User: The target is "Transposase and inactivated derivatives" from Kurthia zopfii.

Target sequence: MHCIFNLPENLNVEFFEGDLFVTPPKLQNCFCEGRLHMHEKRVQAIKHSYTFESGVVMIHLMIRTYRCSCCKHQFTCDGQLGVQKGTTQNFRQIAVDYAEATSLQKAALKFSTPKSTIWHWQKQLSFQ

Starting nanobody, numbered sequentially: DVQLVESGGGLVNPGGSLRLSCAASGRPVSTSAMGWFRQAPGKEREFVVAIDWNGRIKDAVSLEGRFTISRDNAKNTVYLQINSLRPEDTAVYYCASDDFRDLDYFKFQGVWDYWGQGTLVTVSS

The predicted pose of the binder on its target:
């Protein structure tokens, strides 16, 4: 399951009735060793991959927002999938690779994503 | 600090009935989502039934209504009534709890933040 969908092994992956549910480990302590309080928990449908059979592959990702009681830092845990506007970094890379092999217009149609968005991703990923 | 303790498991004959209990501490069951899962030997843990804080019930369609969840807020306890027991109902039964009100995806284990240790139900064959 993890290998097929390019998901890190530390994430819990559940498949049921055609849905992929992905849960990062629950965090207890901040980097500063202070206690984390969970401010918010939600599940968000996120574009993650592309296959011939299904087209765009969605995951249902458990997203938790924490606040440290000590350092007061607030952050959202997305399992290091690089979630951005309903997409993972893996999905953005697939779309950019396709655009570079074909065109922005062809990629926009294939991945149901505006050309300007794919252009932005292309620039963003070039600086990595 | 939420703790869940299941009890009431044991050996039963086919066609019989059994009521499992899940005693909760640390938070009221009246403000939580509560659920039951089970795990048969060699199988993955699977969803049985859940109840939200408004009393809305979701159950696994494949279990044909033989499993009923109920809640006693005064005792801070949740029950699972199992009727017409079959050998395939042999499993460890787990109580689960979640503090967040949005109970979409209730059938996935990852939704539930708190778990009991489980209680074994054996249906003789």
């Amino acid at each position: 399951m993890h290998c097929i969908f390019n998901l890190p092994e530390n994430l819990n992956v559940e498949f049921f009735e055609g849905d992929l549910f992905v849960t990062p480990p629950k965090l207890q302590n901040c980097f500063c060793e202070g206690r984390l309080h969970m401010h918010e928990k939600r599940v968000q449908a996120i574009k993650h991959s592309y296959t011939f059979e299904s087209g765009v592959v969605m995951i249902h990702l458990m997203i938790r927002t924490y606040r440290c009681s000590c350092c007061k830092h607030q952050f959202t845990c997305d399992g290091q999938l690089g979630v951005q506007k309903g997409t993972t970094q893996n999905f953005r890379q697939i779309a950019v690779d396709y655009a570079e092999a074909t065109s922005l217009q062809k990629a926009a149609l294939k991945f149901s994503t505006p050309k300007s968005t794919i252009w932005h991703w292309q620039k963003q990923l070039s600086f990595q | 600090d939420v703790q869940l303790v299941e009890s009431g498991g044991g050996l039963v004959n086919p066609g019989g009935s059994l009521r499992l209990s899940c005693a909760a501490s640390g938070r009221p069951v009246s403000t939580s989502a509560m659920g039951w899962f089970r795990q048969a030997p060699g199988k993955e843990r699977e969803f049985v039934v859940a109840i939200d804080w408004n009393g809305r019930i979701k159950d696994a369609v494949s279990l044909e209504g033989r499993f009923t969840i109920s809640r006693d807020n005064a005792k801070n306890t949740v029950y699972l009534q199992i009727n017409s027991l079959r050998p395939e109902d042999t499993a460890v039964y787990y109580c689960a709890s979640d503090d967040f009100r949005d109970l979409d995806y209730f059938k996935f284990q990852g939704v539930w933040d708190y778990w009991g240790q489980g209680t074994l139900v054996t249906v003789s064959s």

Reply: Every structure and effect on binding described here is computed, not measured.

User: What does F108L+V111S do to the binder?

Reply: This mutant is expected to be a much weaker binder than the starting design, our baseline. In the binder's CDR3 loop, Phe108 lies against target Glu14, Phe16 and Phe21, while Val111 touches target Phe21 and makes a backbone hydrogen bond to target Lys41. The mutant cannot be placed reliably, but its smaller side chains probably cover that aromatic patch less well.

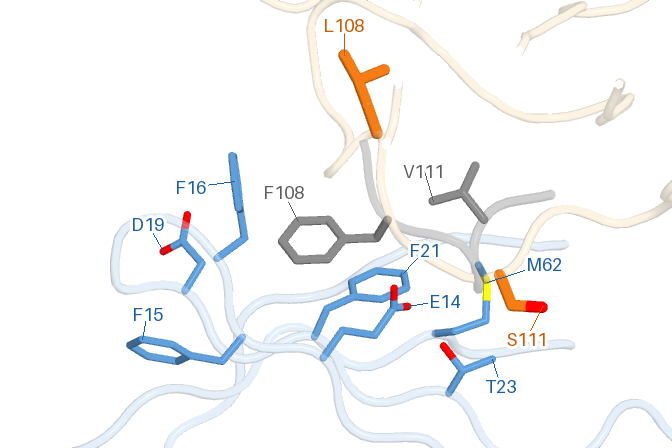
F108L+V111S laid onto the baseline pose, with old side chains gray, new ones orange and target residues, including Phe16 and Phe21, blue. Only one of the repeated predictions is pictured each time, with dashes for its possible hydrogen bonds; the text counts only contacts that most of the models share.

User: What about F100R+Q109I+G110R?

Reply: The combination is predicted to be harmful. Binder Phe100 rests on target Met38, Glu40 and Lys41, and binder Gln109 and Gly110 make backbone hydrogen bonds to target Glu14. Arg100 and Ile109 find no lasting partner. Arg110 reaches target Asn12 and forms a salt bridge with Glu14, but binder Lys107 loses its bridge to target Glu17. The new charge pair apparently cannot repay the losses.

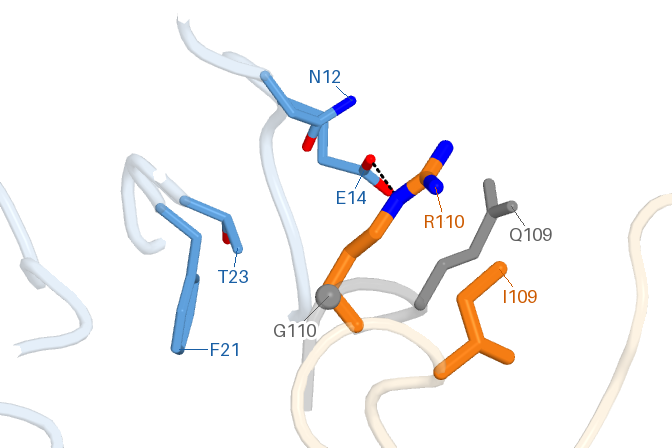
G110R and Q109I beside target Asn12, Glu14, Phe21 and Thr23.

User: How does F108I+D113N fare?

Reply: It is predicted to be very harmful. In the baseline, binder Asp113 touches target Lys26 and forms salt bridges with target Lys41 and Arg64. Asparagine removes that negative charge, while isoleucine removes the ring facing the target's phenylalanines. Either could matter, and there is no dependable model of the new contacts.

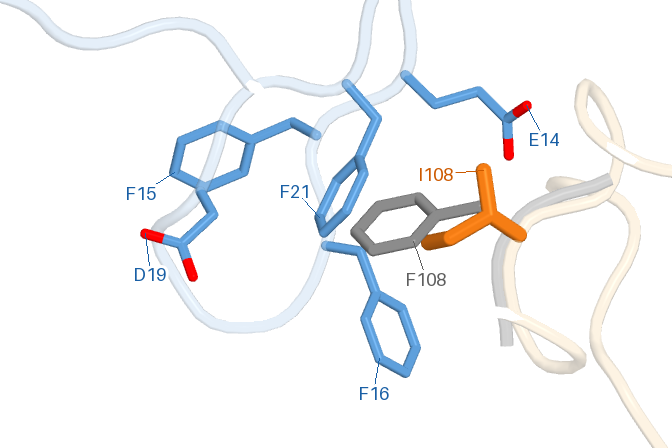
F108I near target Glu14, Phe16 and Phe21.

User: And N54R+R101K?

Reply: This one is expected to be a stronger binder, and it becomes the baseline. Neither position 54 in CDR2 nor 101 in CDR3 holds a steady contact with the target, before or after, so the effect may be indirect. Binder Phe100 trades target Met38 and Glu40 for Arg42 and Val43, and binder Lys107 gains a salt bridge with target Asp19. The loop may sit better, though neither mutation can be credited alone.

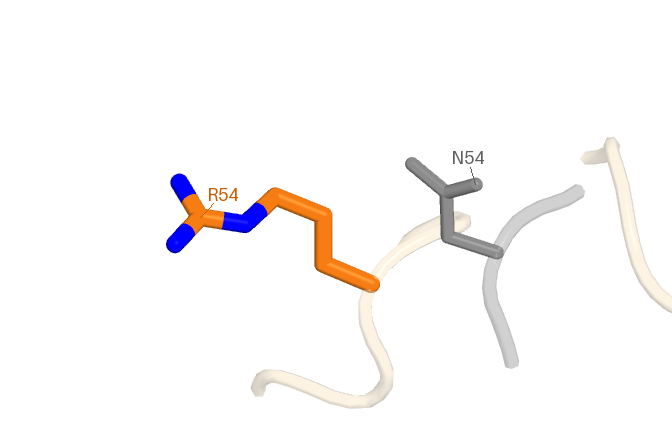
N54R, with no target residue close enough to draw.

User: What happens with Q109Y+G110I?

Reply: Against the new baseline, a much weaker binder is expected. Binder Gln109 and Gly110 both make backbone hydrogen bonds to target Glu14, and the mutant has no trustworthy pose. Such bonds depend on the loop's shape, so bulky side chains, especially a branched one replacing glycine, may keep the backbone from approaching the target strand.

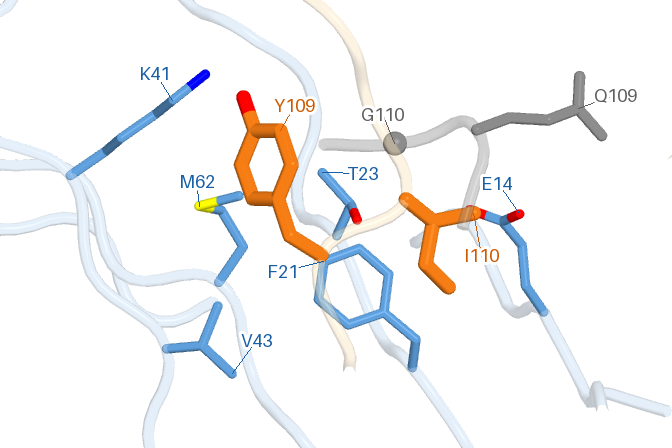
G110I and Q109Y laid onto the baseline pose, near target Glu14, Phe21 and Thr23.

User: What is the prediction for K58G+F100Y+F108Y?

Reply: These mutations are predicted to be harmful together. Binder Tyr100 keeps the phenylalanine's contacts and adds a hydrogen bond to the backbone of target Val43. However, Gly58 in CDR2 gives up the salt bridge Lys58 makes with target Glu17. Tyr108 stays on the aromatic patch but loses target Asp19, as does the salt bridge from binder Lys107. The lost charge pairs may outweigh the added bond.

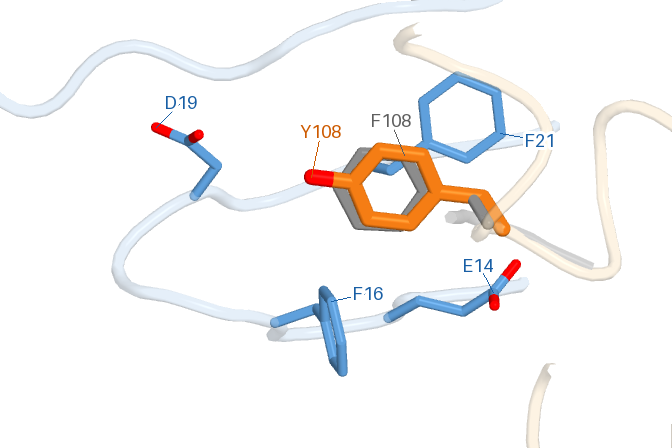
F108Y with target Glu14, Phe16, Asp19 and Phe21.

User: How about F100L+K107R+V111I?

Reply: The mutant is expected to be a weaker binder. Binder Phe100 spans target Lys41, Arg42 and Val43, whereas leucine reaches only Lys41. Arg107 preserves the salt bridge with target Asp19, though it nestles against it less, and Ile111 keeps valine's contacts while adding target Met62. Reduced coverage at position 100 is a plausible cause, but it is not isolated.

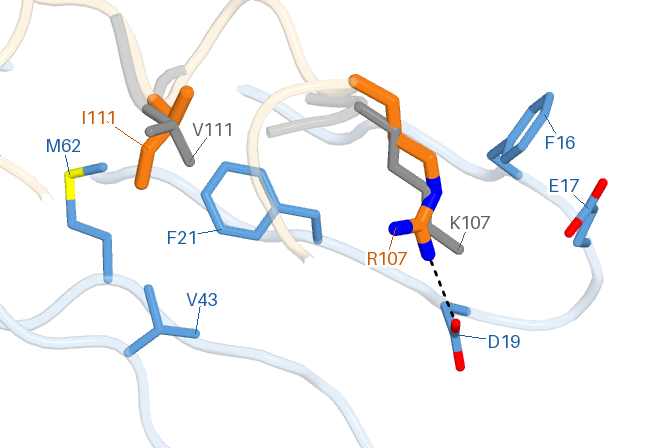
V111I and K107R among target Phe16, Asp19, Phe21 and Met62.

User: What does F100I+K107V+G110E give?

Reply: A far weaker binder is expected, with no reliable placement on the target. The binder gives up the Phe100 ring that lies along target Lys41 to Val43, and the Lys107 charge that pairs with target Asp19. Replacing Gly110 also puts a glutamate beside target Glu14, where like charges could repel.

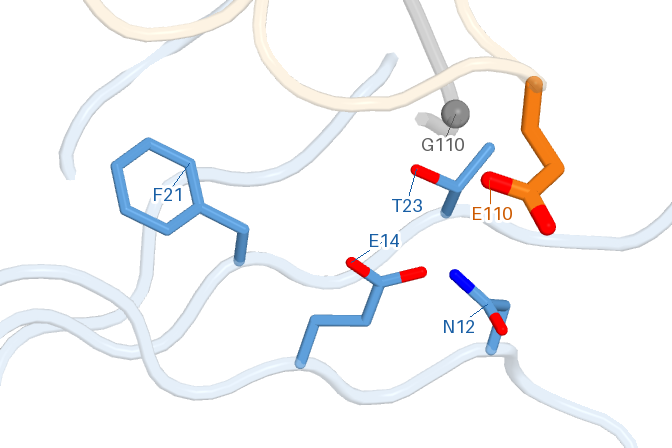
G110E beside target Asn12, Glu14, Phe21 and Thr23.

User: And Y105Q+K107F+F108M?

Reply: This set is predicted to be severely harmful. Binder Tyr105 sits against target Phe21, Val43 and His60 and hydrogen-bonds to the histidine, while Lys107 and Phe108 both meet target Phe16 and Asp19. The new contacts are uncertain. Flexible glutamine and methionine probably replace flat rings poorly, and phenylalanine at 107 cannot form a salt bridge.

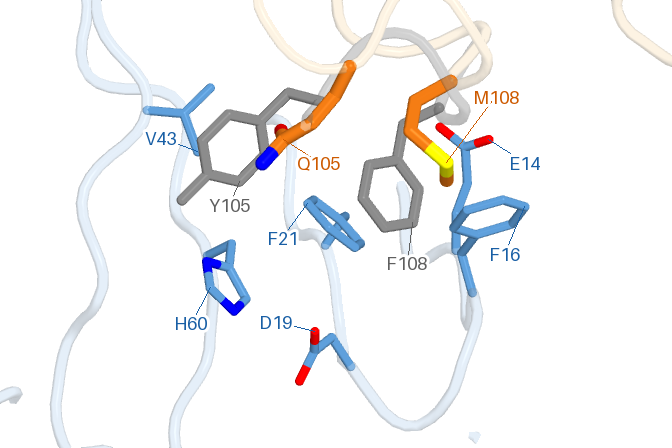
F108M and Y105Q with target Phe16, Phe21, Val43 and His60.

User: What comes of Y105I+F108Y?

Reply: It is expected to be a much weaker binder. Binder Ile105 retains only target Val43, losing Phe21 and His60, which fits a shorter side chain with no hydroxyl. Tyr108 holds target Phe16 and Phe21 but not Glu14 or Asp19. Binder Phe100 also slips off target Arg42, and binder Lys107 loses its bridge to target Asp19, as in the earlier mutant containing F108Y.

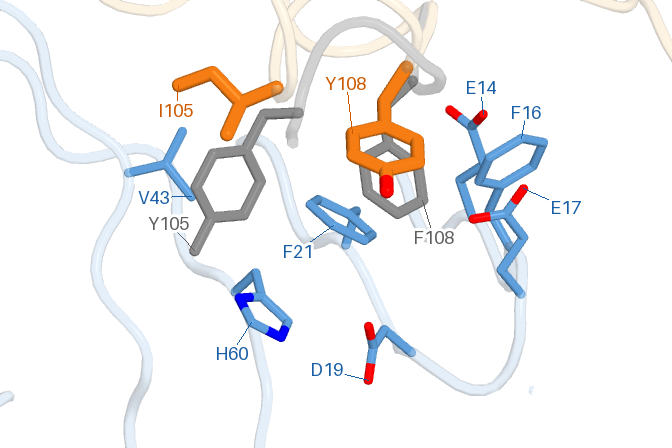
F108Y and Y105I near target Phe16, Asp19, Phe21, Val43 and His60.

User: How does F108N+V111I+D113N compare?

Reply: It is predicted to be strongly harmful, and no convincing complex emerges. In this baseline, binder Asp113 forms salt bridges with target Lys26 and Lys41, which neutral asparagine cannot do. Polar Asn108 also seems a poor match for target Phe16 and Phe21. V111I is chemically the mildest change, though its share is unknown.

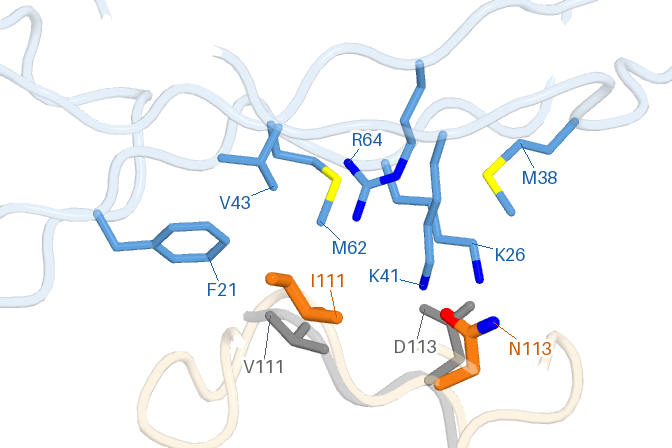
D113N and V111I laid onto the baseline pose, with target Phe21, Lys26, Lys41 and Met62.

User: What about Q109M+V111N+D113S?

Reply: A much weaker binder is expected. Binder Gln109, Val111 and Asp113 normally meet target Glu14, Phe21 and the lysines, respectively. Their replacements cannot be located with confidence, but a polar group against Phe21 and a missing charge beside Lys26 and Lys41 are both likely costs.

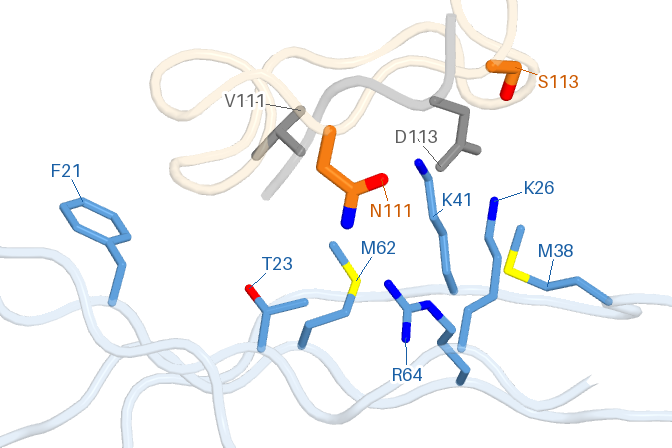
V111N and D113S near target Phe21, Lys26, Lys41 and Arg64.

User: And K58R+D98S+F108I?

Reply: Together they are predicted to be very harmful. Binder Arg58 stays positive yet loses the bridge to target Glu17. Binder Asp98's salt bridge with target Lys41 becomes a hydrogen bond from serine, although neighbouring Asp99 takes up the charge pairing. Ile108 keeps only target Phe16 and Phe21. Binder Tyr105 also leaves target His60, and Lys107 no longer bridges to target Asp19, suggesting a disturbance across the loop.

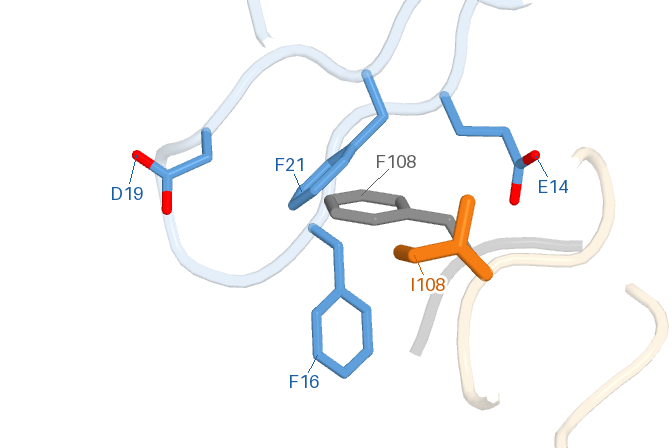
F108I with target Glu14, Phe16, Asp19 and Phe21.

User: What does L103I+F106L+W112F do?

Reply: This combination is predicted to be helpful, and it joins N54R+R101K in the baseline. None of these CDR3 positions touches the target consistently, with either the old or the new side chain, so the contacts do not explain the gain. All remain hydrophobic, and smaller residues at 106 and 112 might help the loop settle into its bound shape.

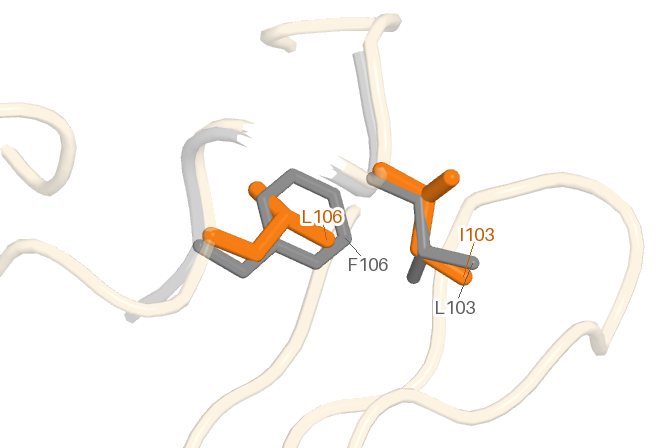
L103I and F106L, with no target residue near enough to show.

User: How does F108Y+G110M+D113Y fare?

Reply: Relative to the updated baseline, it is expected to be a far weaker binder, and its pose is unresolved. Binder Tyr113 lacks the charge that pairs aspartate with target Lys26 and Lys41. Met110 may crowd the backbone's approach to target Glu14, while Tyr108 adds a hydroxyl at the aromatic patch.

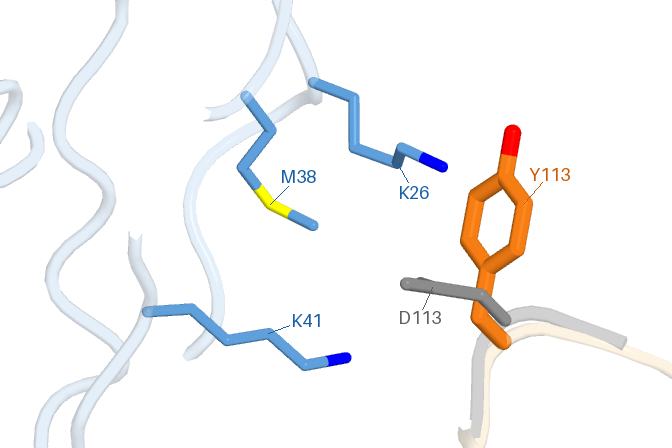
D113Y laid onto the baseline pose beside target Lys26, Met38 and Lys41.

User: What happens with F108M+V111Y?

Reply: The pair is predicted to be highly harmful. Binder Met108 keeps target Glu14, Phe16 and Phe21 but loses Asp19. Tyr111 preserves the backbone bond to target Lys41, yet lies against target Met62 instead of Phe21. Farther away, binder framework residue Phe47 leaves target Phe16, and binder Lys58 and Val61 release target Glu17. Perhaps the larger residue at 111 tilts the binder.

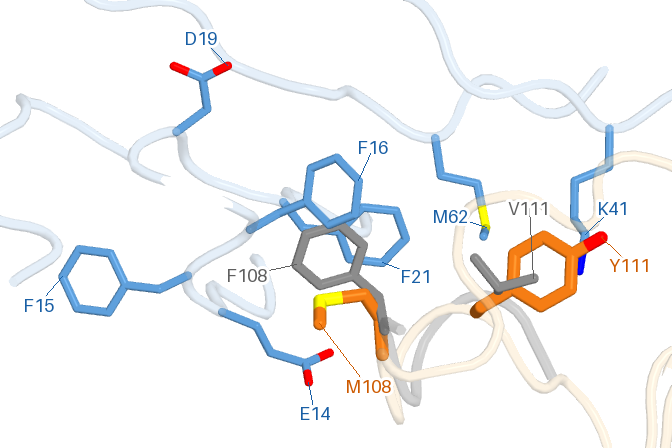
F108M and V111Y among target Phe16, Phe21, Lys41 and Met62.

User: And Y105R+D113G?

Reply: This mutant is expected to be a much weaker binder. Binder Arg105 still touches target Val43 and hydrogen-bonds to His60, but lacks tyrosine's close fit against Phe21 and His60. Gly113 loses the salt bridges to target Lys26 and Lys41. Keeping the hydrogen bond seems insufficient when the ring and the acid both go.

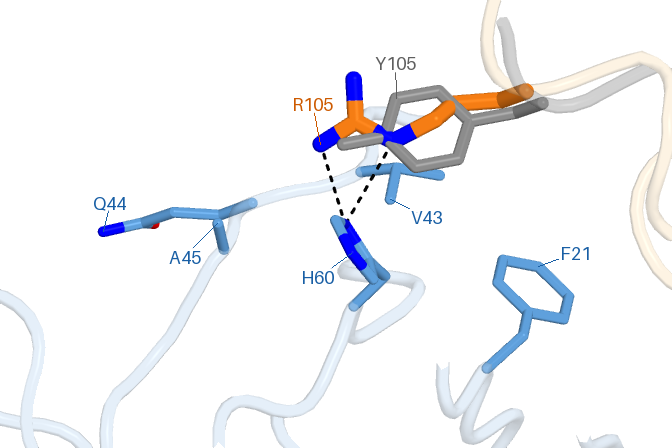
Y105R near target Phe21, Val43 and His60.

User: Which design is best overall?

Reply: The one carrying N54R+R101K+L103I+F106L+W112F. It is expected to be a much stronger binder than the starting design, and its modelled interface is moderately confident.

Final sequence: DVQLVESGGGLVNPGGSLRLSCAASGRPVSTSAMGWFRQAPGKEREFVVAIDWRGRIKDAVSLEGRFTISRDNAKNTVYLQINSLRPEDTAVYYCASDDFKDIDYLKFQGVFDYWGQGTLVTVSS

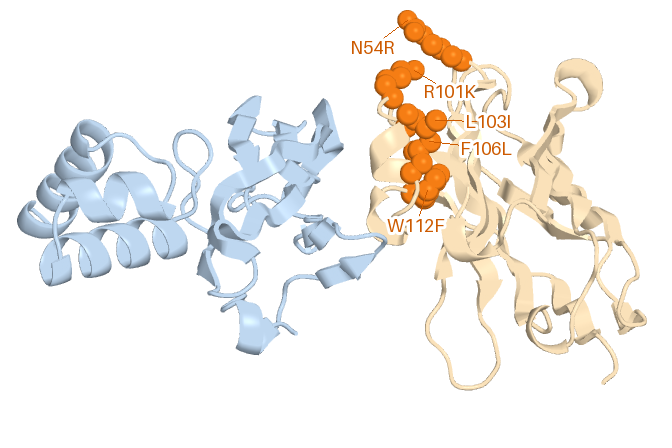
The whole final complex, with the target pale blue, the binder pale orange and side chains that differ from the start as orange spheres.

User: What does this target want from a binder?

Reply: The predictions favor a CDR3 that covers the target's hydrophobic strand surface: Phe108 on target Phe16 and Phe21, compact Val111 on Phe21, Tyr105 on target Phe21, Val43 and His60, and Phe100 along target Lys41 to Val43. Binder Gln109 and Gly110 supply backbone hydrogen bonds to target Glu14, and framework Phe47 and Val61 add support at target Phe16 and Glu17.

Around that core, they favor complementary charges: binder Asp98 and Asp113 facing target Lys41, with Asp113 also reaching Lys26, and binder Lys58 and Lys107 facing target Glu17 and Asp19, respectively.

They argue against removing those rings or charges, adding bulk at 110, or putting a polar or large residue at 111. Because the mutations all come in groups, these individual preferences are inferences. Overall, the predictions favor keeping the contacting residues and varying positions that do not touch the target, mostly through conservative changes within CDR3.